# Side-chain swaps in a minibinder against a MoaD/ThiS family protein

The target was a bacterial MoaD/ThiS family protein.

Target sequence: MGGLRAGDRRAVSVTVAFPALFAERIGGVEAVELELEGETVGAALRALTDRHGELAPLVWRPEHELNPVMAVFLNGRQLRPEELTTPTRSGDQIQILSALEGG

Starting binder sequence: SKSIEEYVKLLKKELKDGKIDPKKVKKLFKELFDVAAKEPDFKKSVKFLKKVYPEVFDPDGKASPSDFEALLLFFISALDQYNAKKAAKKAQKQ

This is the structural model for those sequences.
């Protein structure tokens, strides 16, 4: 079985930002830059919570489902939970907010 | 009677203890949310959080420590936003 070539379409750099109150659980970090391999918004959120496990019960509820309290934005457009399969592109800005604040 | 801030303080204390008493924590959350629901502009947040965390509010619900911690954090976040809106409105009148 031939392996995939390294360096081919590899790094997609996305930024994930979240509210300051949630950032307190990870030392005050309010945004994280992630290097992804052409994956989805949902995969970016999974990578975030894998790196910062303290955020997992805030983002996911129950396992592997977006917490209903969470609102996820991609470049300013709110995504529905089923839209987490949206592919990411370099420079994408993902923002996580509490849906309680949005009204 | 206890204020919202007093309940939040008690919950923070109970959740910081390494031995969480689920019955006591559920009772505190119930009382906190009953008081918070009296605020008209906050009532929707209270109802929504109760629907998301039935394990905390249902009599036979079994909430994990992380459920309790998450619920408290979301409540505090909503309360901070509510208070900030009130403060901004008051500043505009002055």
């Amino acid at each position: 079985m031939g392996g995939l070539r390294a360096g081919d379409r590899r790094a997609v750099s996305v930024t994930v930002a979240f509210p300051a109150l949630f950032a307190e659980r990870i030392g005050g970090v309010e945004a994280v830059e992630l290097e992804l391999e052409g994956e989805t918004v949902g995969a970016a959120l999974r990578a975030l919570t894998d790196r910062h496990g303290e955020l997992a019960p805030l983002v996911w509820r129950p396992e592997h489902e977006l917490n209903p309290v969470m609102a996820v934005f991609l470049n300013g457009r709110q995504l529905r939970p089923e839209e987490l399969t949206t592919p990411t592109r370099s420079g994408d800005q993902i923002q996580i907010l509490s849906a309680l604040e949005g009204g | 009677s206890k204020s919202i801030e007093e309940y939040v303080k008690l919950l923070k204390k109970e959740l910081k203890d390494g031995k969480i008493d689920p019955k006591k924590v559920k009772k505190l959350f119930k009382e906190l949310f009953d008081v918070a629901a009296k605020e008209p502009d906050f009532k929707k947040s209270v109802k929504f959080l109760k629907k998301v965390y039935p394990e905390v509010f249902d009599p036979d619900g079994k909430a994990s420590p992380s459920d309790f911690e998450a619920l408290l954090l979301f409540f505090i976040s909503a309360l901070d936003q509510y208070n900030a809106k009130k403060a901004a409105k008051k500043a505009q009148k002055q």

Every complex described here was predicted, and each effect on binding was computed from those models rather than measured.

## Helices 3 and 4 of the binder

The first mutant, Y82F, came out about level with the starting design in the prediction. Neither tyrosine nor phenylalanine at this position in the binder's helix 4 made steady contact with the target, so removing the hydroxyl probably cost the interface little. The starting design was kept.

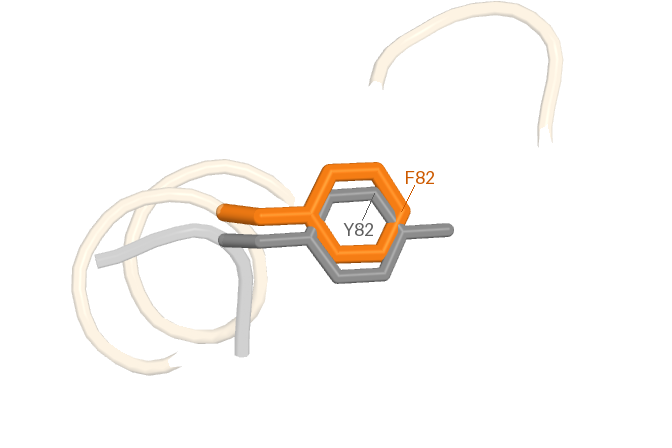
Close-up of Y82F, with the old side chain gray and the new one orange; target residues, blue in the close-ups, are too distant to be drawn here. The close-ups each come from a single predicted structure, whose polar contacts are dashed; some don't hold up in repeat predictions, and the text doesn't count them.

The mutant F48H+S66N+E69K was expected to be a weaker binder and was dropped. In helix 3, F48 had rested against the target's P68, V69 and L100. Histidine stayed against L100 and hydrogen-bonded to the P68 backbone, but lost V69. In helix 4, N66 met the target's P57 as serine had, while E69K ended a salt bridge with the target's R25. Both the reversed charge and the reduced nonpolar contact may have hurt, but their effects could not be separated.

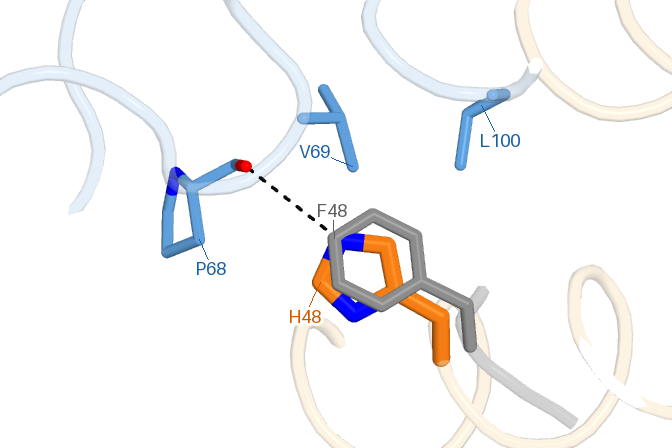
The F48H swap with target residues P68, V69 and L100.

F48V left predicted binding about the same and was not adopted. The short valine still reached the target's L100, though no longer P68 or V69. This suggested that the aromatic ring was not essential at binder position 48.

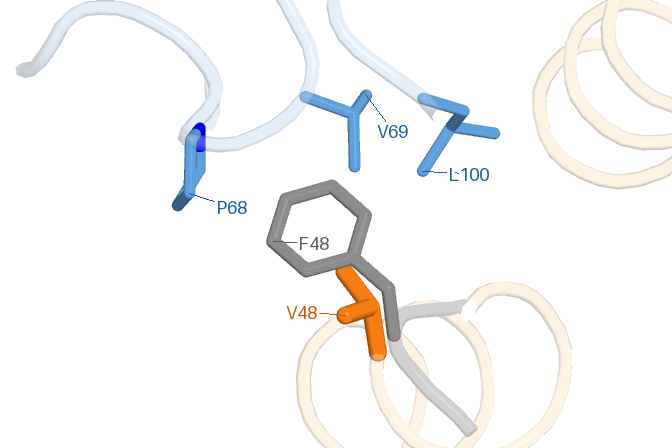
The F48V swap beside the target's P68, V69 and L100.

K85S also made no real difference in the prediction. Neither the long, charged lysine nor the small serine held a lasting target contact from this part of helix 4. The starting sequence remained the best design so far.

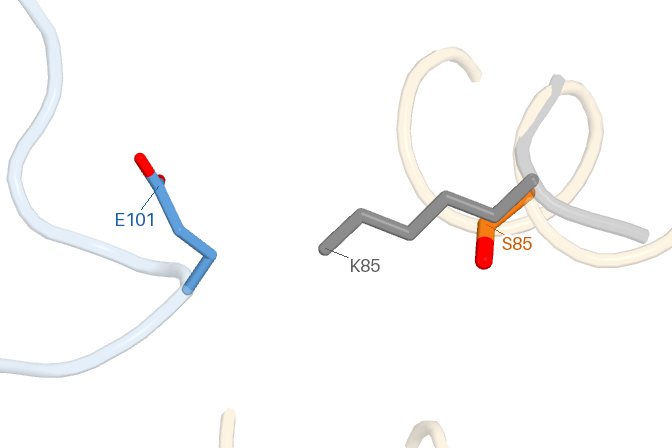
The K85S swap with target residue E101.

## The binder's loop and the target's C-terminal tail

With E55L, the binder came out behind in the prediction. E55, in the loop between helices 3 and 4, had formed a salt bridge with the target's R61, which uncharged leucine could not replace. R61 also lost its hydrogen bond to the backbone of the binder's V52 and its contact with the binder's Y53. The glutamate may therefore have held the arginine in place for its other partners, and it was retained.

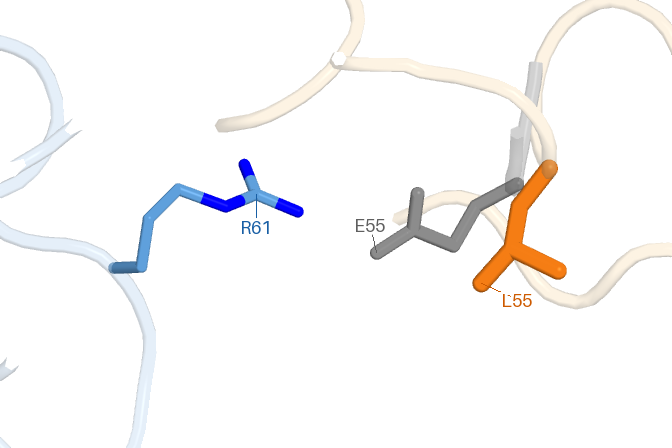
The E55L swap with target residue R61.

S45D came out ahead in the prediction. The serine, in helix 3, had only grazed the target's L100. Aspartate lay against L100 and E101 and hydrogen-bonded to the backbone of E101 and G102 in the target's tail. The binder's K85 also gained a hydrogen bond to the backbone of the target's G103. A carboxylate can accept hydrogen bonds from exposed backbone NH groups, which probably suited this glycine-rich end of the chain. The mutant became the best design so far.

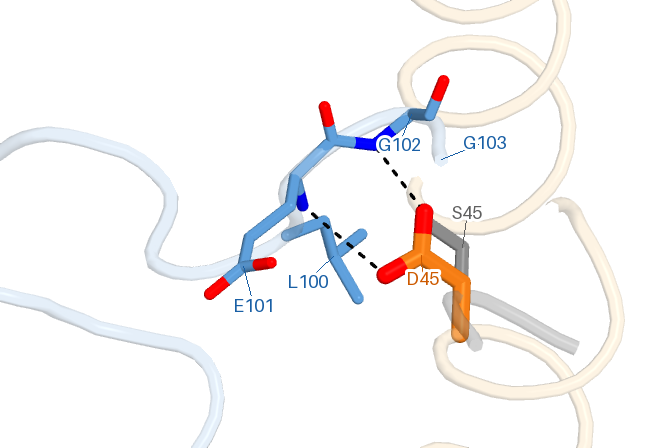
The S45D swap with the target's L100, E101, G102 and G103.

Adding D41H to that design produced a near tie in the prediction. In helix 3, D41 had only brushed the target's G102 and G103, whereas histidine settled against G103 with a hydrogen bond between their backbones. The binder's I76 also picked up contact with the target's L21. These extra contacts brought no clear computed benefit, and the swap was not carried forward.

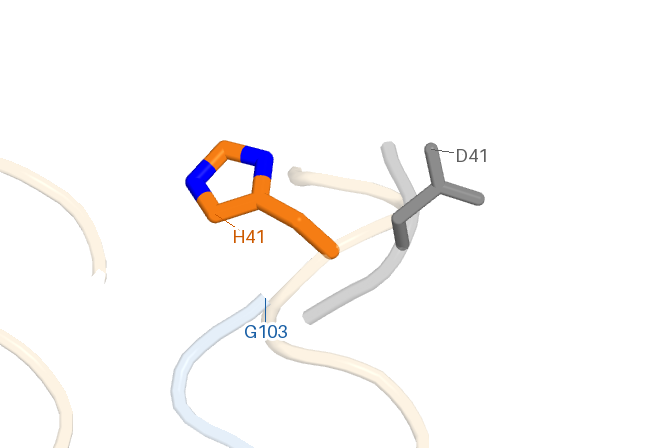
The D41H swap next to target residue G103.

D45W+F48I+Y53R fell far behind in the prediction and was discarded. The mutant could not be placed reliably on the target, so only the old contacts offered clues. Tryptophan removed the carboxylate that had engaged the tail, and isoleucine replaced the ring beside the target's P68, V69 and L100. In the loop, Y53 had leaned on the target's R61 and hydrogen-bonded to its N67, and an arginine there might have repelled R61. No one swap could be singled out.

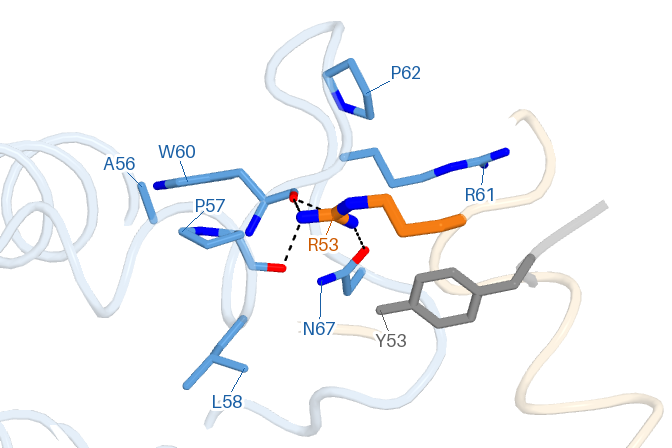
The Y53R swap among target residues including P57, L58, W60, R61 and N67.

The mutant E55D was expected to bind far more weakly than the best design so far. Its bound position was uncertain, leaving the fate of the salt bridge to the target's R61 unknown. Aspartate keeps the charge of glutamate but is shorter by a methylene group. Together with E55L, this suggested that the loop needed both charge and reach here, and E55 stayed.

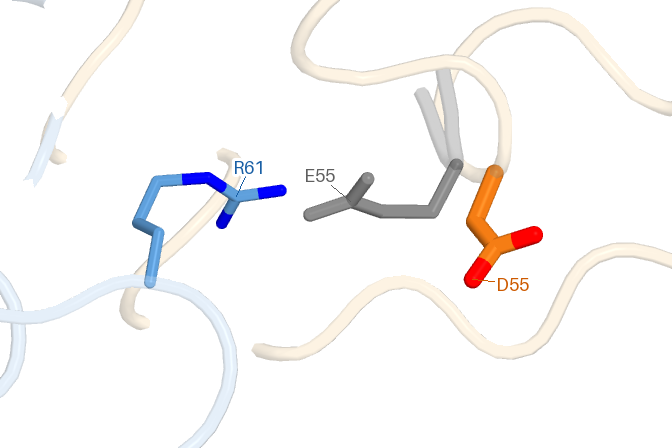
The E55D swap, laid onto the earlier design's pose, with target residue R61.

For K44P+E55Q+S66D, the prediction was a much weaker binder, and no dependable complex emerged. K44 in helix 3 had formed a salt bridge with the target's E101. Proline removed that charge and can also distort a helix. Glutamine at 55 kept the length of glutamate without the charge that paired with the target's R61, while aspartate replaced the serine beside the target's P57. The mutant was rejected without revealing how much each swap contributed.

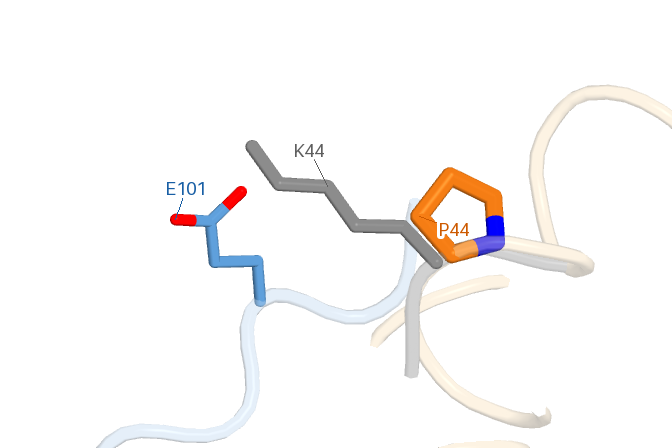
The K44P swap, laid onto the earlier design's pose, with target residue E101.

## Around the target's P68 and P57

F48L came out behind the best design so far in the prediction and was set aside. Leucine lost the contacts with the target's P68 and V69 and only skimmed L100. Valine had given up P68 and V69 without a clear penalty, so the poorer fit against L100 may have made the difference. That comparison was tentative, because valine had been tried before S45D was in place.

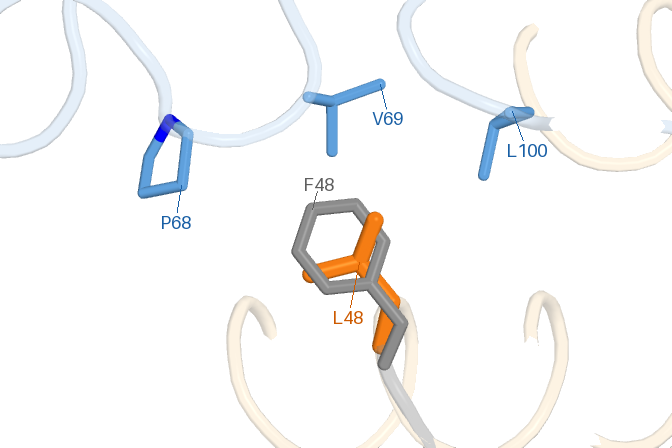
The F48L swap with target residues P68, V69 and L100.

On its own, S66D was expected to give a stronger binder, and it joined S45D in the best design so far. Aspartate in helix 4 touched the target's P57 just as serine had, so the local contacts did not explain the gain. Farther away, the binder's K44 and D45 gained hydrogen bonds to the backbone of the target's G103, while K85 lost its own and D45 no longer lay against the target's E101. Added negative charge may have suited a surface bearing the target's R25 and R61. The result also suggested that K44P, E55Q or both had masked a useful swap in the earlier combination.

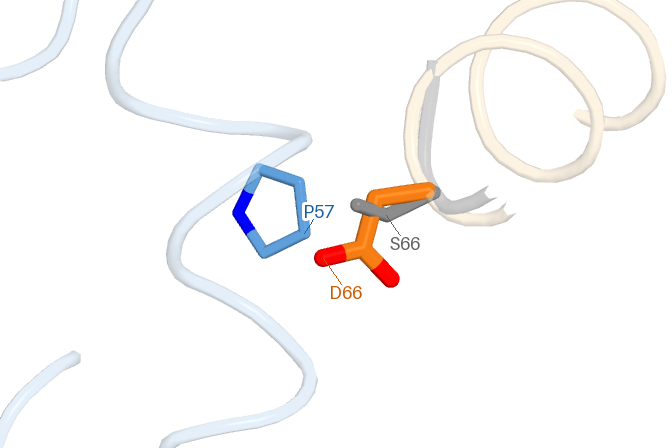
The S66D swap beside target residue P57.

A70S put the binder behind in the prediction and was not kept at this step. Alanine and serine at this helix 4 position both made only glancing contact with the target's P57 and L58, though the binder's Q81 stopped resting against the target's E101. A hydroxyl near nonpolar side chains can be costly, but the contacts gave no firm explanation.

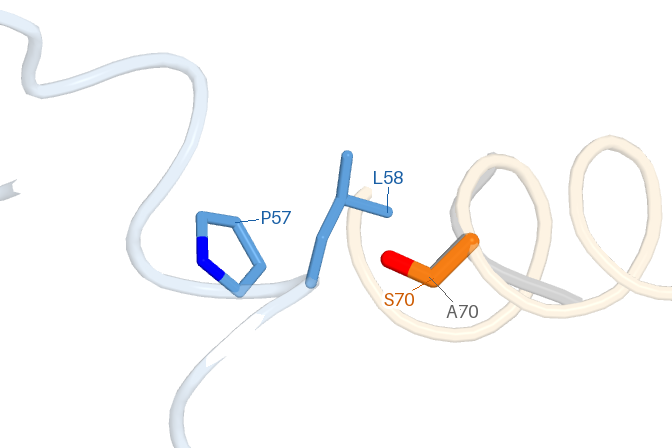
The A70S swap with the target's P57 and L58.

## Around the target's N67, V69 and L100

L49V was predicted to be a far weaker binder, so leucine stayed in helix 3. Both side chains contacted the target's L100. Elsewhere, the target's G103 traded its hydrogen bonds with the binder's K44 and D45 for contact with D41, and the binder's Y53 reached the target's V69. These shifts did not readily account for so large a drop. Valine is shorter than leucine and less favorable in a helix, and either property might have mattered.

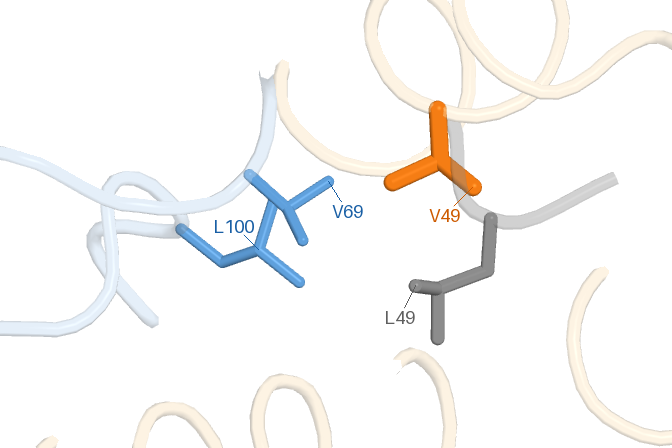
The L49V swap with target residues V69 and L100.

L49M+F74M+A78K came out far behind in the prediction, with no trustworthy bound arrangement. The binder's L49 and A78 had both touched the target's L100, and F74 in helix 4 had nestled against the target's L58, V69, M70 and L100. Flexible methionines may have filled this nonpolar patch less well, and lysine brought bulk and charge where a small alanine had been. Any of these could have contributed, and none was retained.

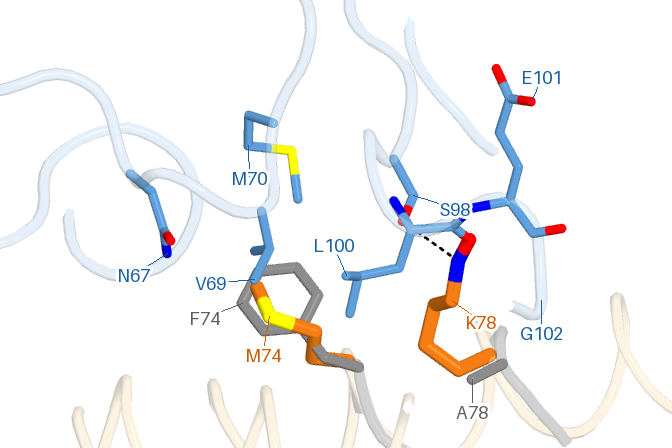
The F74M+A78K swaps with target residues including V69, M70, S98 and L100.

A large loss in predicted binding also followed Y53Q, and the swap was dropped. Tyrosine had offered a flat ring to the target's R61 and a hydrogen bond to its N67. Glutamine can form hydrogen bonds but has neither the ring nor the same reach, which plausibly explained the loss. The modelled complex was too uncertain to show what it did instead.

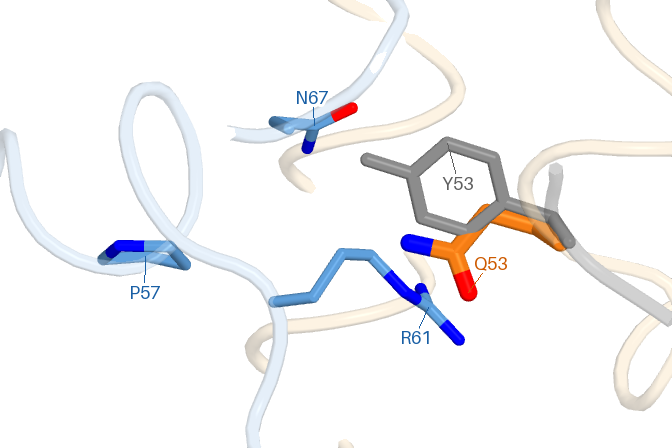
The Y53Q swap with the target's P57, R61 and N67.

F48R+A70S+Q81K came out ahead in the prediction, and all three swaps were carried forward. R48 hydrogen-bonded to the backbone of the target's P68 and A99 while staying against V69. S70 sat against the target's P57, which alanine had only grazed. K81 kept glutamine's hydrogen bond to the target's L100 backbone and its contact with E101, and added a hydrogen bond to the S98 backbone and close contact with L100.

Arginine and lysine can lay their hydrocarbon stems along a surface while their tips donate hydrogen bonds to backbone carbonyls, which may have suited these sites. Neither swap was tried alone, however. A70S had been unfavorable by itself, so it may have been either outweighed or better accommodated here.

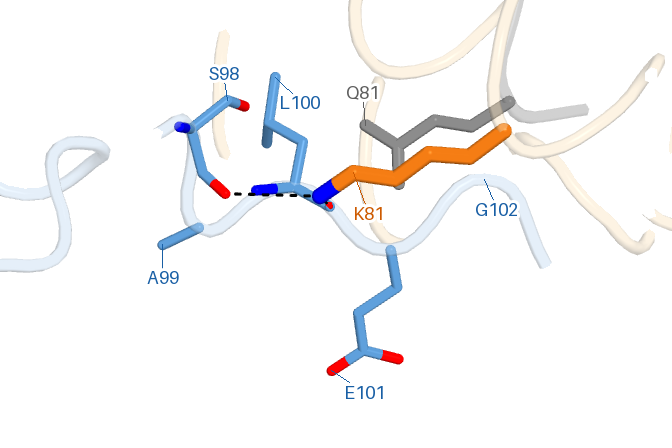
The Q81K swap with target residues S98, A99, L100, E101 and G102.

## The whole interface

The best design overall carried S45D+F48R+S66D+A70S+Q81K and was expected to be a far stronger binder than the starting design, with a confidently modelled interface.

Final binder sequence: SKSIEEYVKLLKKELKDGKIDPKKVKKLFKELFDVAAKEPDFKKDVKRLKKVYPEVFDPDGKASPDDFESLLLFFISALDKYNAKKAAKKAQKQ

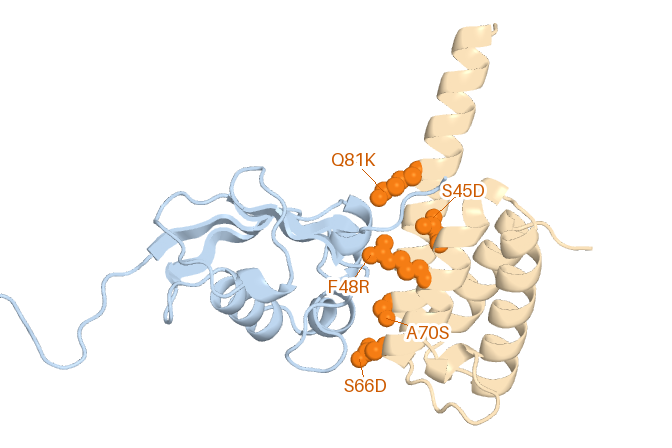
The whole final complex, with the target pale blue, the binder pale orange and the side chains that differ from the start shown as orange spheres.

The predictions favored a nonpolar center, with the binder's L49, L73, F74, I76 and A78 covering the target's L21, F22, L58, V69, M70 and L100. Of these positions only 49 was changed alone, and leucine was strongly preferred to valine. In the binder's loop, they favored an aromatic Y53 and a full-length, acidic E55 at the target's R61, which also paired with the binder's D67. Acidic side chains suited the target's R25 as well, with the binder's D66 and E69 forming salt bridges to it in the final model.

Along the target's exposed backbone, the predictions favored hydrogen-bonding partners: aspartate at binder position 45 for E101 and G102 and, as part of a combination, long basic side chains at 48 and 81 for P68 and the stretch from S98 to L100. The swaps tried at binder positions 41, 82 and 85 made little difference.

The predictions argued against shortening L49, shortening or neutralizing E55, removing the ring of Y53, placing leucine at 48 and introducing S70 alone. On the weaker evidence of combined swaps, they also disfavored proline at 44, tryptophan at 45, methionine at 74 and lysine at 69 or 78.